Q: The target is FK506-binding protein 2 from Kluyveromyces lactis: EKLTELVVGVTKEPVDCKIKASKGDVVSVHYTGKLRDSGEIFDSSYNRGVPIQFKLGYSQVISGWDQGILGMCIGEGRTLHIPSELGYGSRGAGSVIPPDADLIFETELVDIQREAVDDEL

The starting binder is a nanobody, numbered sequentially along its chain: QVQLQESGGGLVQPGSSLRLSCAASGFTFDLYAMHWVRQAPGKGPEWVSSINNNGDSTNYATSVKGRFSISRDNPSKTLYLQMNSLRPEDSAVYYCAAIFPLYKNSSWRNADYRGQGTQVTVSS

Modelled complex:
């Protein structure tokens, strides 16, 4: 069944949530990505041993991530069910992500770096 | 786990050619866009060239366009840079960089991985 919108589920509750990921934060996220239809894993930051790092909300990553990671606390896990329009679209990616593929990402937010107003001083 | 290893550098005279290789392991290579980046002593890193994940789109910095050619062989998980008509200003340590498949804009600054680099020195 084709997915029509982003669906977000919490898979790991944070212990303490003083800071939530916001637009402009540099976030570090561990993930495992798989095809929704087959469950086949196509990529995982755990295999590389380091999380992916990016500036949230600035279209540096696929749209499903910018939307689905907003509001995460450090230590929180989420499953992101991403329709292809918010992922790789009709073009797909490489040999392993076909056109119009809906995606599932298991994510865990491991760090937030928030730029202070006068951080160089 | 993830490894990128550059090779093929050396000391050459102006006008010479070199072919750099970048051997990749530990990730699904054909999902990743790849870049060559260079850094001369005392300078910031400089983007050189990029290639998309299936190899059908390439881009070059103005300073190397027409002289350098980027390519990849996805079955062997290897990235290449053919450098022709080398000039002294091409002297640098050259790094390959893998762009995570989640990134939309192919900026090399979003890559968390690069190898140890290979030195290219062009001197008269």
């Amino acid at each position: 069944e084709k997915l029509t919108e982003l669906v977000v589920g919490v898979t790991k509750e944070p212990v303490d949530c003083k800071i939530k990921a916001s637009k402009g934060d540099v976030v570090s996220v561990h993930y495992t990505g798989k095809l929704r239809d087959s469950g086949e894993i196509f990529d995982s930051s755990y295999n590389r041993g380091v999380p992916i790092q990016f500036k949230l909300g600035y279209s540096q990553v696929i749209s499903g991530w910018d939307q689905g990671i907003l509001g995460m606390c450090i230590g929180e896990g989420r499953t992101l069910h991403i329709p292809s329009e918010l992922g790789y679209g009709s073009r797909g990616a490489g040999s392993v992500i076909p056109p119009d593929a809906d995606l599932i990402f298991e994510t865990e937010l491991v760090d937030i770096q928030r730029e202070a107003v006068d951080d160089e001083l | 786990q993830v490894q990128l290893q550059e090779s093929g550098g050396g000391l050459v005279q102006p006008g010479s050619s070199l072919r750099l290789s970048c051997a990749a392991s530990g990730f699904t290579f054909d999902l990743y866009a790849m870049h060559w980046v260079r850094q001369a002593p005392g300078k910031g890193p400089e983007w050189v060239s990029s290639i998309n994940n299936n190899g059908d789109s390439t881009n070059y910095a103005t300073s190397v366009k027409g002289r350098f050619s980027i390519s990849r062989d996805n079955p062997s998980k290897t990235l290449y840079l053919q450098m022709n008509s080398l000039r002294p200003e091409d002297s640098a340590v050259y790094y390959c960089a893998a762009i995570f498949p989640l990134y939309k804009n192919s900026s090399w600054r979003n890559a968390d991985y690069r190898g140890q680099g290979t030195q290219v020195t062009v001197s008269s």

A: Every structure and outcome here is a prediction, with no measurement behind it.

Q: The first variant edits the binder with D30E, N54W and Y103R. Asp30 hydrogen-bonds to target Ser95, Asn54 has no stable contact, and Tyr103 lies against target Ile52, Phe54, Gln60 and Val61 while bonding to the Gln53 backbone. What happens?

A: Predicted binding is about the same, so the starting design remains the reference. Glu30 trades target Ser95 for Val96, and Trp54 covers target Gly92 through Ser95. Arg103 keeps the backbone bond but loses the ring's packing. Gains and losses may cancel.

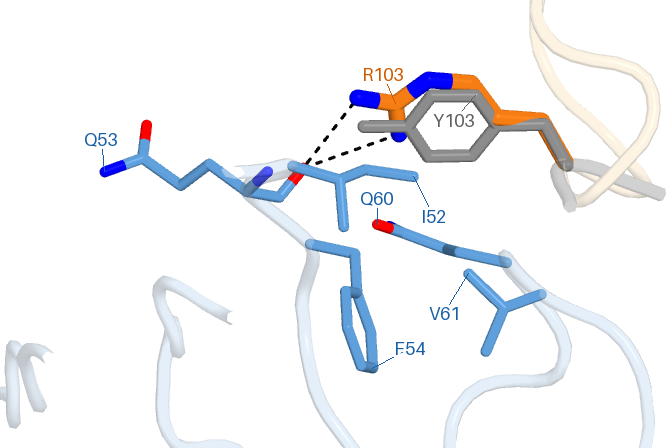
Y103R is shown near target Ile52, Gln53, Phe54, Gln60 and Val61, with the old side chain gray, the new one orange and target residues blue. The close-ups each come from a single predicted structure, whose polar contacts are dashed; the text follows the consensus of the predictions, so the two can differ.

Q: What about N54W with P101G, N105S and S107N? Pro101's backbone bonds to target Tyr88, Asn105 grazes target Gln60, and Asn54 and Ser107 lack steady partners.

A: This is predicted to improve binding and becomes the reference. The pose shifts: Trp54 rests on target Arg91 and bonds to the Gly92 backbone, while binder Asn107 bonds to the target's Gln53 backbone. Binder Asp56 gains a salt bridge to Arg91, and binder Phe100 reaches target Trp65. Replacing rigid proline with glycine may let CDR3 resettle, but no edit can be credited alone.

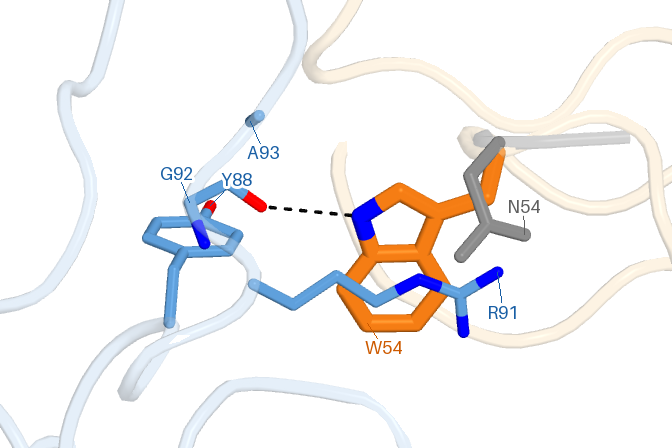
N54W is shown beside target Tyr88, Arg91, Gly92 and Ala93, with the old binder overlaid on the new pose.

Q: Next come D30I, L31W, W54Q and N110H. Asp30 touches target Gly94, Leu31 meets target Phe42 and Tyr88, Trp54 holds target Arg91 and Gly92, and Asn110 skims target Gln53.

A: These are expected to reduce affinity greatly, and are dropped. The binder cannot be placed reliably, so its new contacts are unknown. Crowding at position 31 or losing the ring at 54 could contribute.

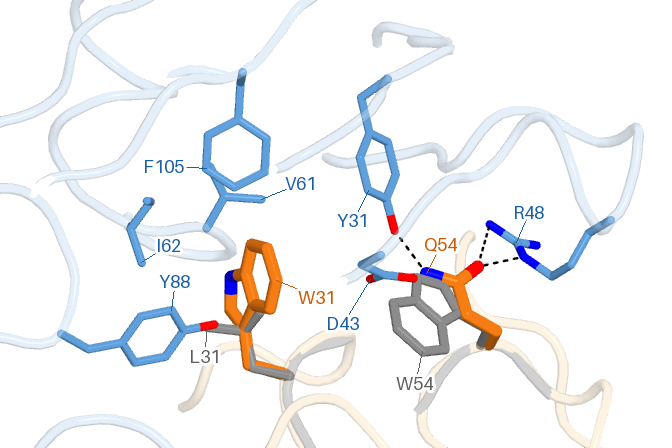
W54Q and L31W appear with target residues including Asp43, Arg48 and Tyr88, with the old binder overlaid on the new pose.

Q: And D30E, Y103R and K104G? Asp30 contacts target Gly94, Tyr103 leans on target Ser59 and Gln60, and Lys104 has no lasting contact.

A: This variant is superior by the score, and all three edits carry forward. Glu30 touches target Ala93, and Arg103 packs against target Ser59 and bonds to its backbone. D30E and Y103R were part of an earlier neutral combination, so their value may depend on the shifted pose, or the flexibility of Gly104 may matter.

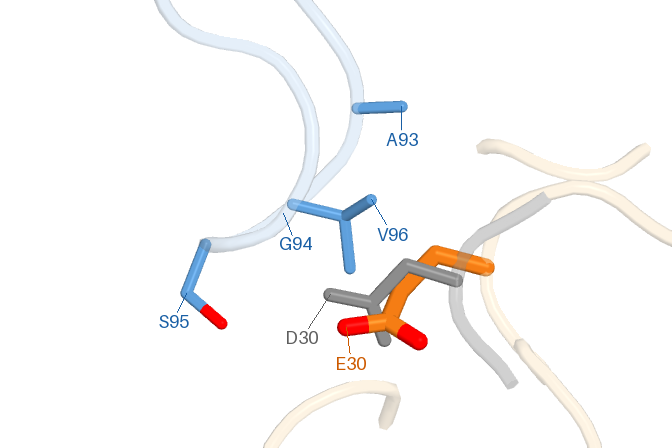
D30E is shown beside target Ala93, Gly94, Ser95 and Val96.

Q: How do E30M, L31W and R103Q fare? Glu30 meets target Ala93, Leu31 sits against target Phe42, Asp43 and Tyr88, and Arg103 bonds to target Ser59.

A: The variant is predicted to bind far worse, with no trustworthy pose, so the reference stands. Both variants containing L31W fare badly, suggesting that tryptophan is too bulky for leucine's niche, though neither isolates it.

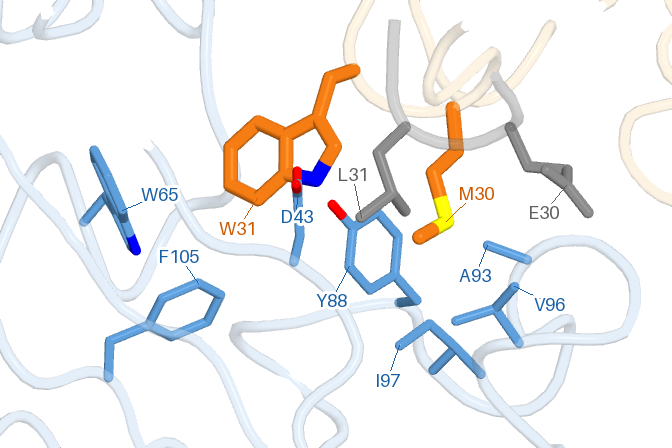
L31W and E30M appear with target residues including Asp43, Tyr88, Ala93 and Val96.

Q: What does D56N do alone? Asp56, in CDR2, forms the salt bridge with target Arg91.

A: It is predicted to impair binding severely, so aspartate stays. No dependable pose emerges. Asparagine is similar in size but neutral, which points to the negative charge as what matters opposite Arg91.

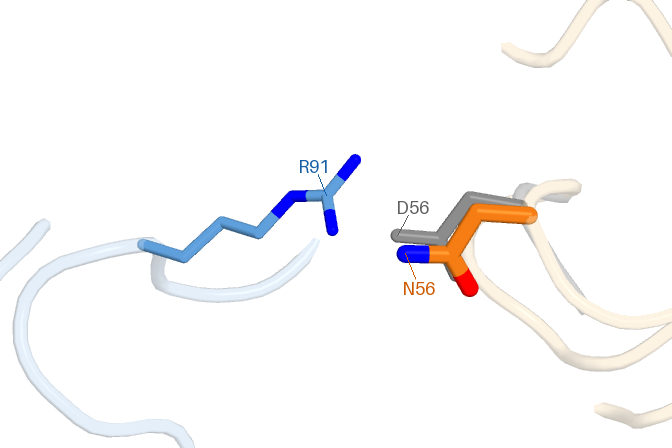
D56N is shown with target Arg91.

Q: And I99A? Ile99, in CDR3, makes no consistent contact with the target.

A: It is slightly superior by the score and joins the reference. Ala99 has no steady partner either, so contacts do not explain the gain.

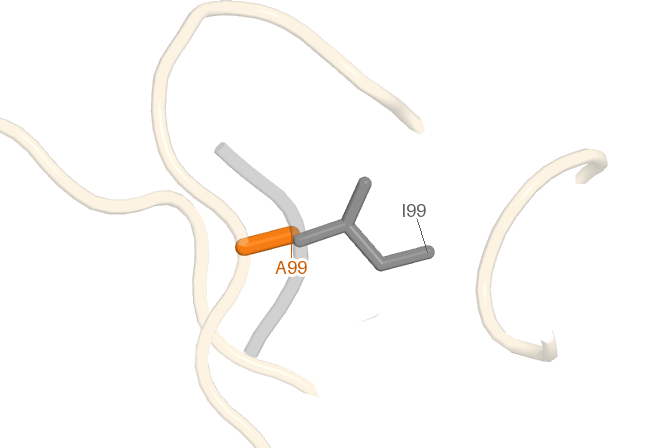
I99A is shown with no target residue near enough to draw.

Q: Consider W54N, G104K, W108F and R109E. Trp54 lies against target Tyr88 and Arg91 and bonds to the Gly92 backbone; the other three, in CDR3, lack stable contacts.

A: Together they are expected to reduce affinity sharply, and none is kept. The binder's placement becomes uncertain. Lost tryptophan packing may contribute, as may a change in CDR3's shape or charge.

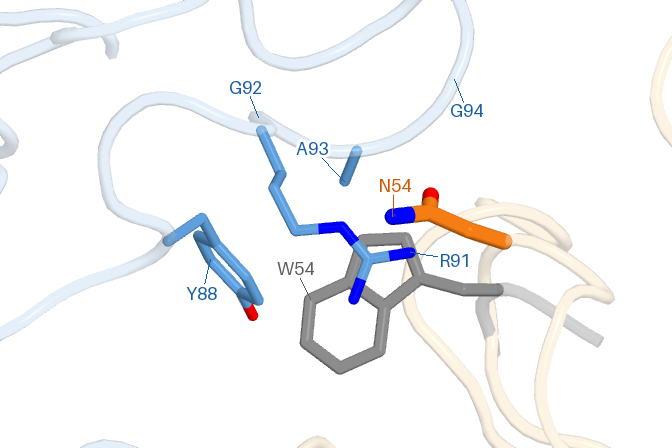
W54N is shown with target Tyr88 and Arg91 through Gly94.

Q: What about N53A? Asn53, in CDR2, only brushes target Tyr88 and Ala93.

A: Expected affinity is essentially unchanged, and the reference keeps asparagine. Ala53 has no stable contact; binder Gly104 and Ser105 gain backbone bonds to target Gln60, while binder Glu30 loses a contact with target Val96. The asparagine side chain seems to contribute little.

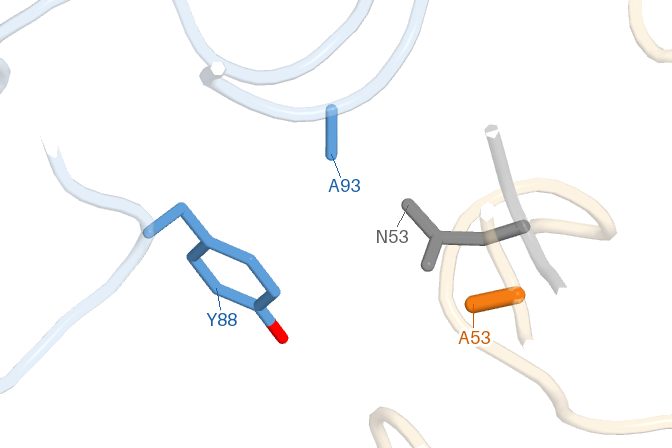
N53A is shown near target Tyr88 and Ala93.

Q: Next is L102I, in CDR3. Leu102 packs against target Gln60 and Val61 and shares a backbone hydrogen bond with Gln60.

A: This edit is expected to enhance affinity and enters the reference. Ile102 keeps the bond and the Val61 contact, and reaches target Ile62 and Tyr88. Binder Arg103 gains a bond to the target's Tyr58 backbone. Branching closer to the backbone probably fits this largely hydrophobic patch better.

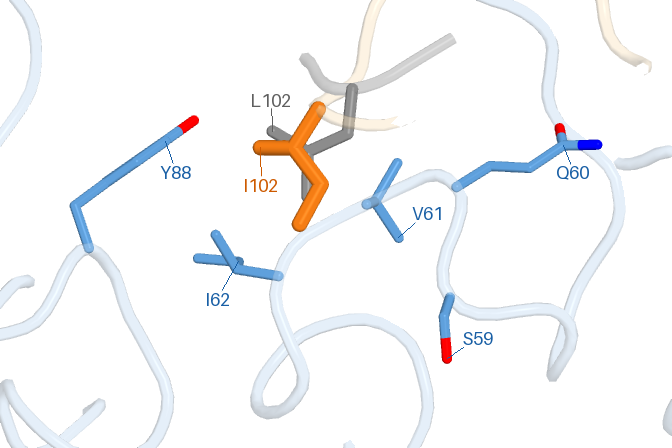
L102I is shown among target Ser59 through Ile62 and Tyr88.

Q: And I102V? Ile102 contacts target Val61, Ile62 and Tyr88, and bonds to Gln60.

A: Valine is far inferior by the score, so isoleucine stays. Val102 retains the bond and Val61 but loses Ile62 and Tyr88. Elsewhere, despite some new contacts, binder Val2 and Phe27 leave target Arg48, and binder Thr28 loses its bond to target Asp43. Valine branches like isoleucine but is a carbon shorter, so reach appears to matter too.

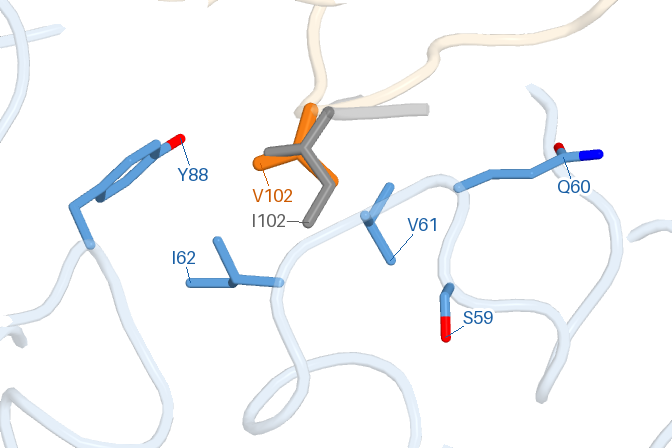
I102V is shown among target Ser59 through Ile62 and Tyr88.

Q: What of Y32V, W54E, R103Y and N110H? Tyr32 bonds to target Arg48, Trp54 engages target Arg91 and Gly92, Arg103 runs along target Tyr58 through Gln60, and Asn110 grazes target Val26 and Gln53.

A: The combination is predicted to impair binding greatly and is set aside. It has no reliable pose. Several interacting side chains change at once, so the loss cannot be assigned to one.

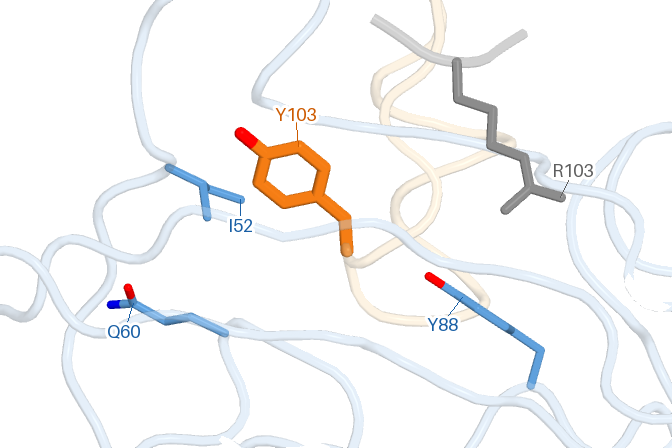
R103Y appears with target Ile52, Gln60 and Tyr88, with the old binder overlaid on the new pose.

Q: How about F100L? Phe100, in CDR3, nestles among target Tyr31, Ile52, Val61 and Trp65.

A: With leucine the nanobody is predicted to bind much worse, so phenylalanine remains. No convincing placement is found. This aromatic, hydrophobic pocket probably needs a broad, flat ring that leucine cannot supply.

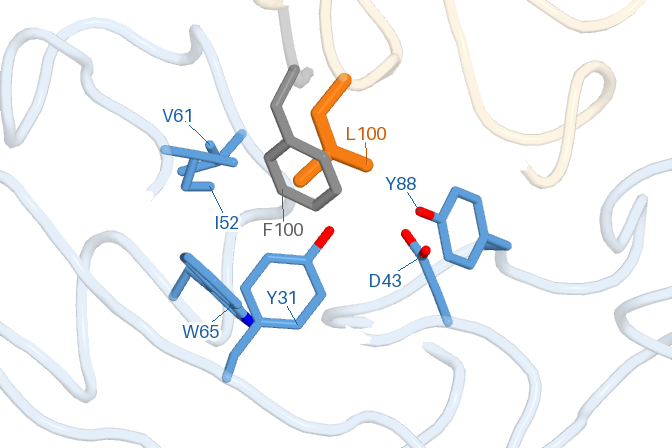
F100L is shown with target residues including Tyr31, Ile52, Val61 and Trp65.

Q: And W54N by itself? Trp54 rests on target Arg91 and bonds to the Gly92 backbone.

A: It is expected to reduce affinity, and the reference holds. Asn54 keeps both interactions, while binder Arg103 loses its bond to target Tyr58 and binder Ser106 packs against target Gln60. Tryptophan's ring likely offers arginine more surface and a cation–pi attraction. The drop is smaller than when W54N accompanies three CDR3 edits, hinting that those also cost something.

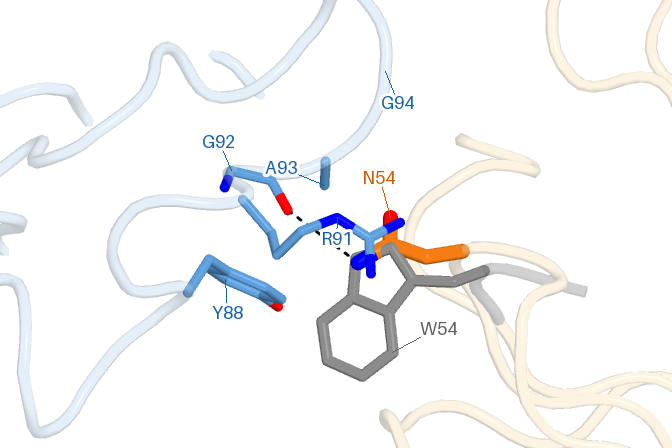
W54N is shown beside target Tyr88 and Arg91 through Gly94.

Q: Which design is best overall?

A: The one carrying D30E, N54W, I99A, P101G, L102I, Y103R, K104G, N105S and S107N. Its interface is confidently modelled, and it is predicted to bind far better than the start: QVQLQESGGGLVQPGSSLRLSCAASGFTFELYAMHWVRQAPGKGPEWVSSINNWGDSTNYATSVKGRFSISRDNPSKTLYLQMNSLRPEDSAVYYCAAAFGIRGSSNWRNADYRGQGTQVTVSS

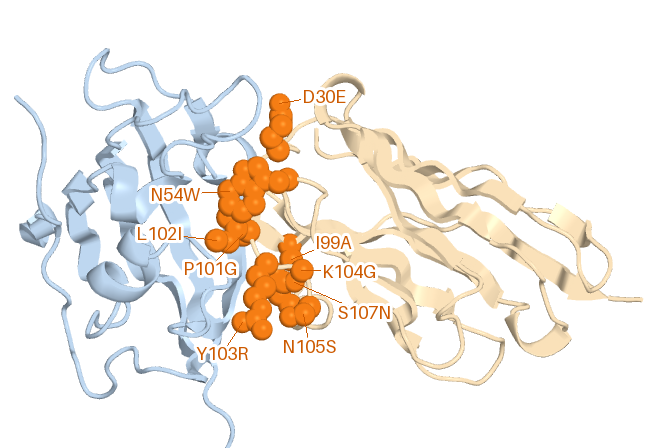
The whole final complex is shown with the target pale blue, the binder pale orange and side chains that differ from the start as orange spheres.

Q: What does this target want from a binder?

A: The predictions favor a CDR3 with aromatic Phe100 against target Tyr31 and Trp65, and branched Ile102 reaching target Val61, Ile62 and Tyr88, supported by backbone bonds from binder positions 102 and 103 to target Gln60. In CDR2, they favor a large ring at 54 and a negative charge at 56, both engaging target Arg91.

Less certainly, because they change only alongside other edits, the predictions favor keeping CDR1's Leu31 against target Phe42 and Tyr88, and its Tyr32 bonded to target Arg48. They argue against neutralizing position 56, removing the rings at 54 or 100, shortening 102 and, possibly, adding bulk at 31.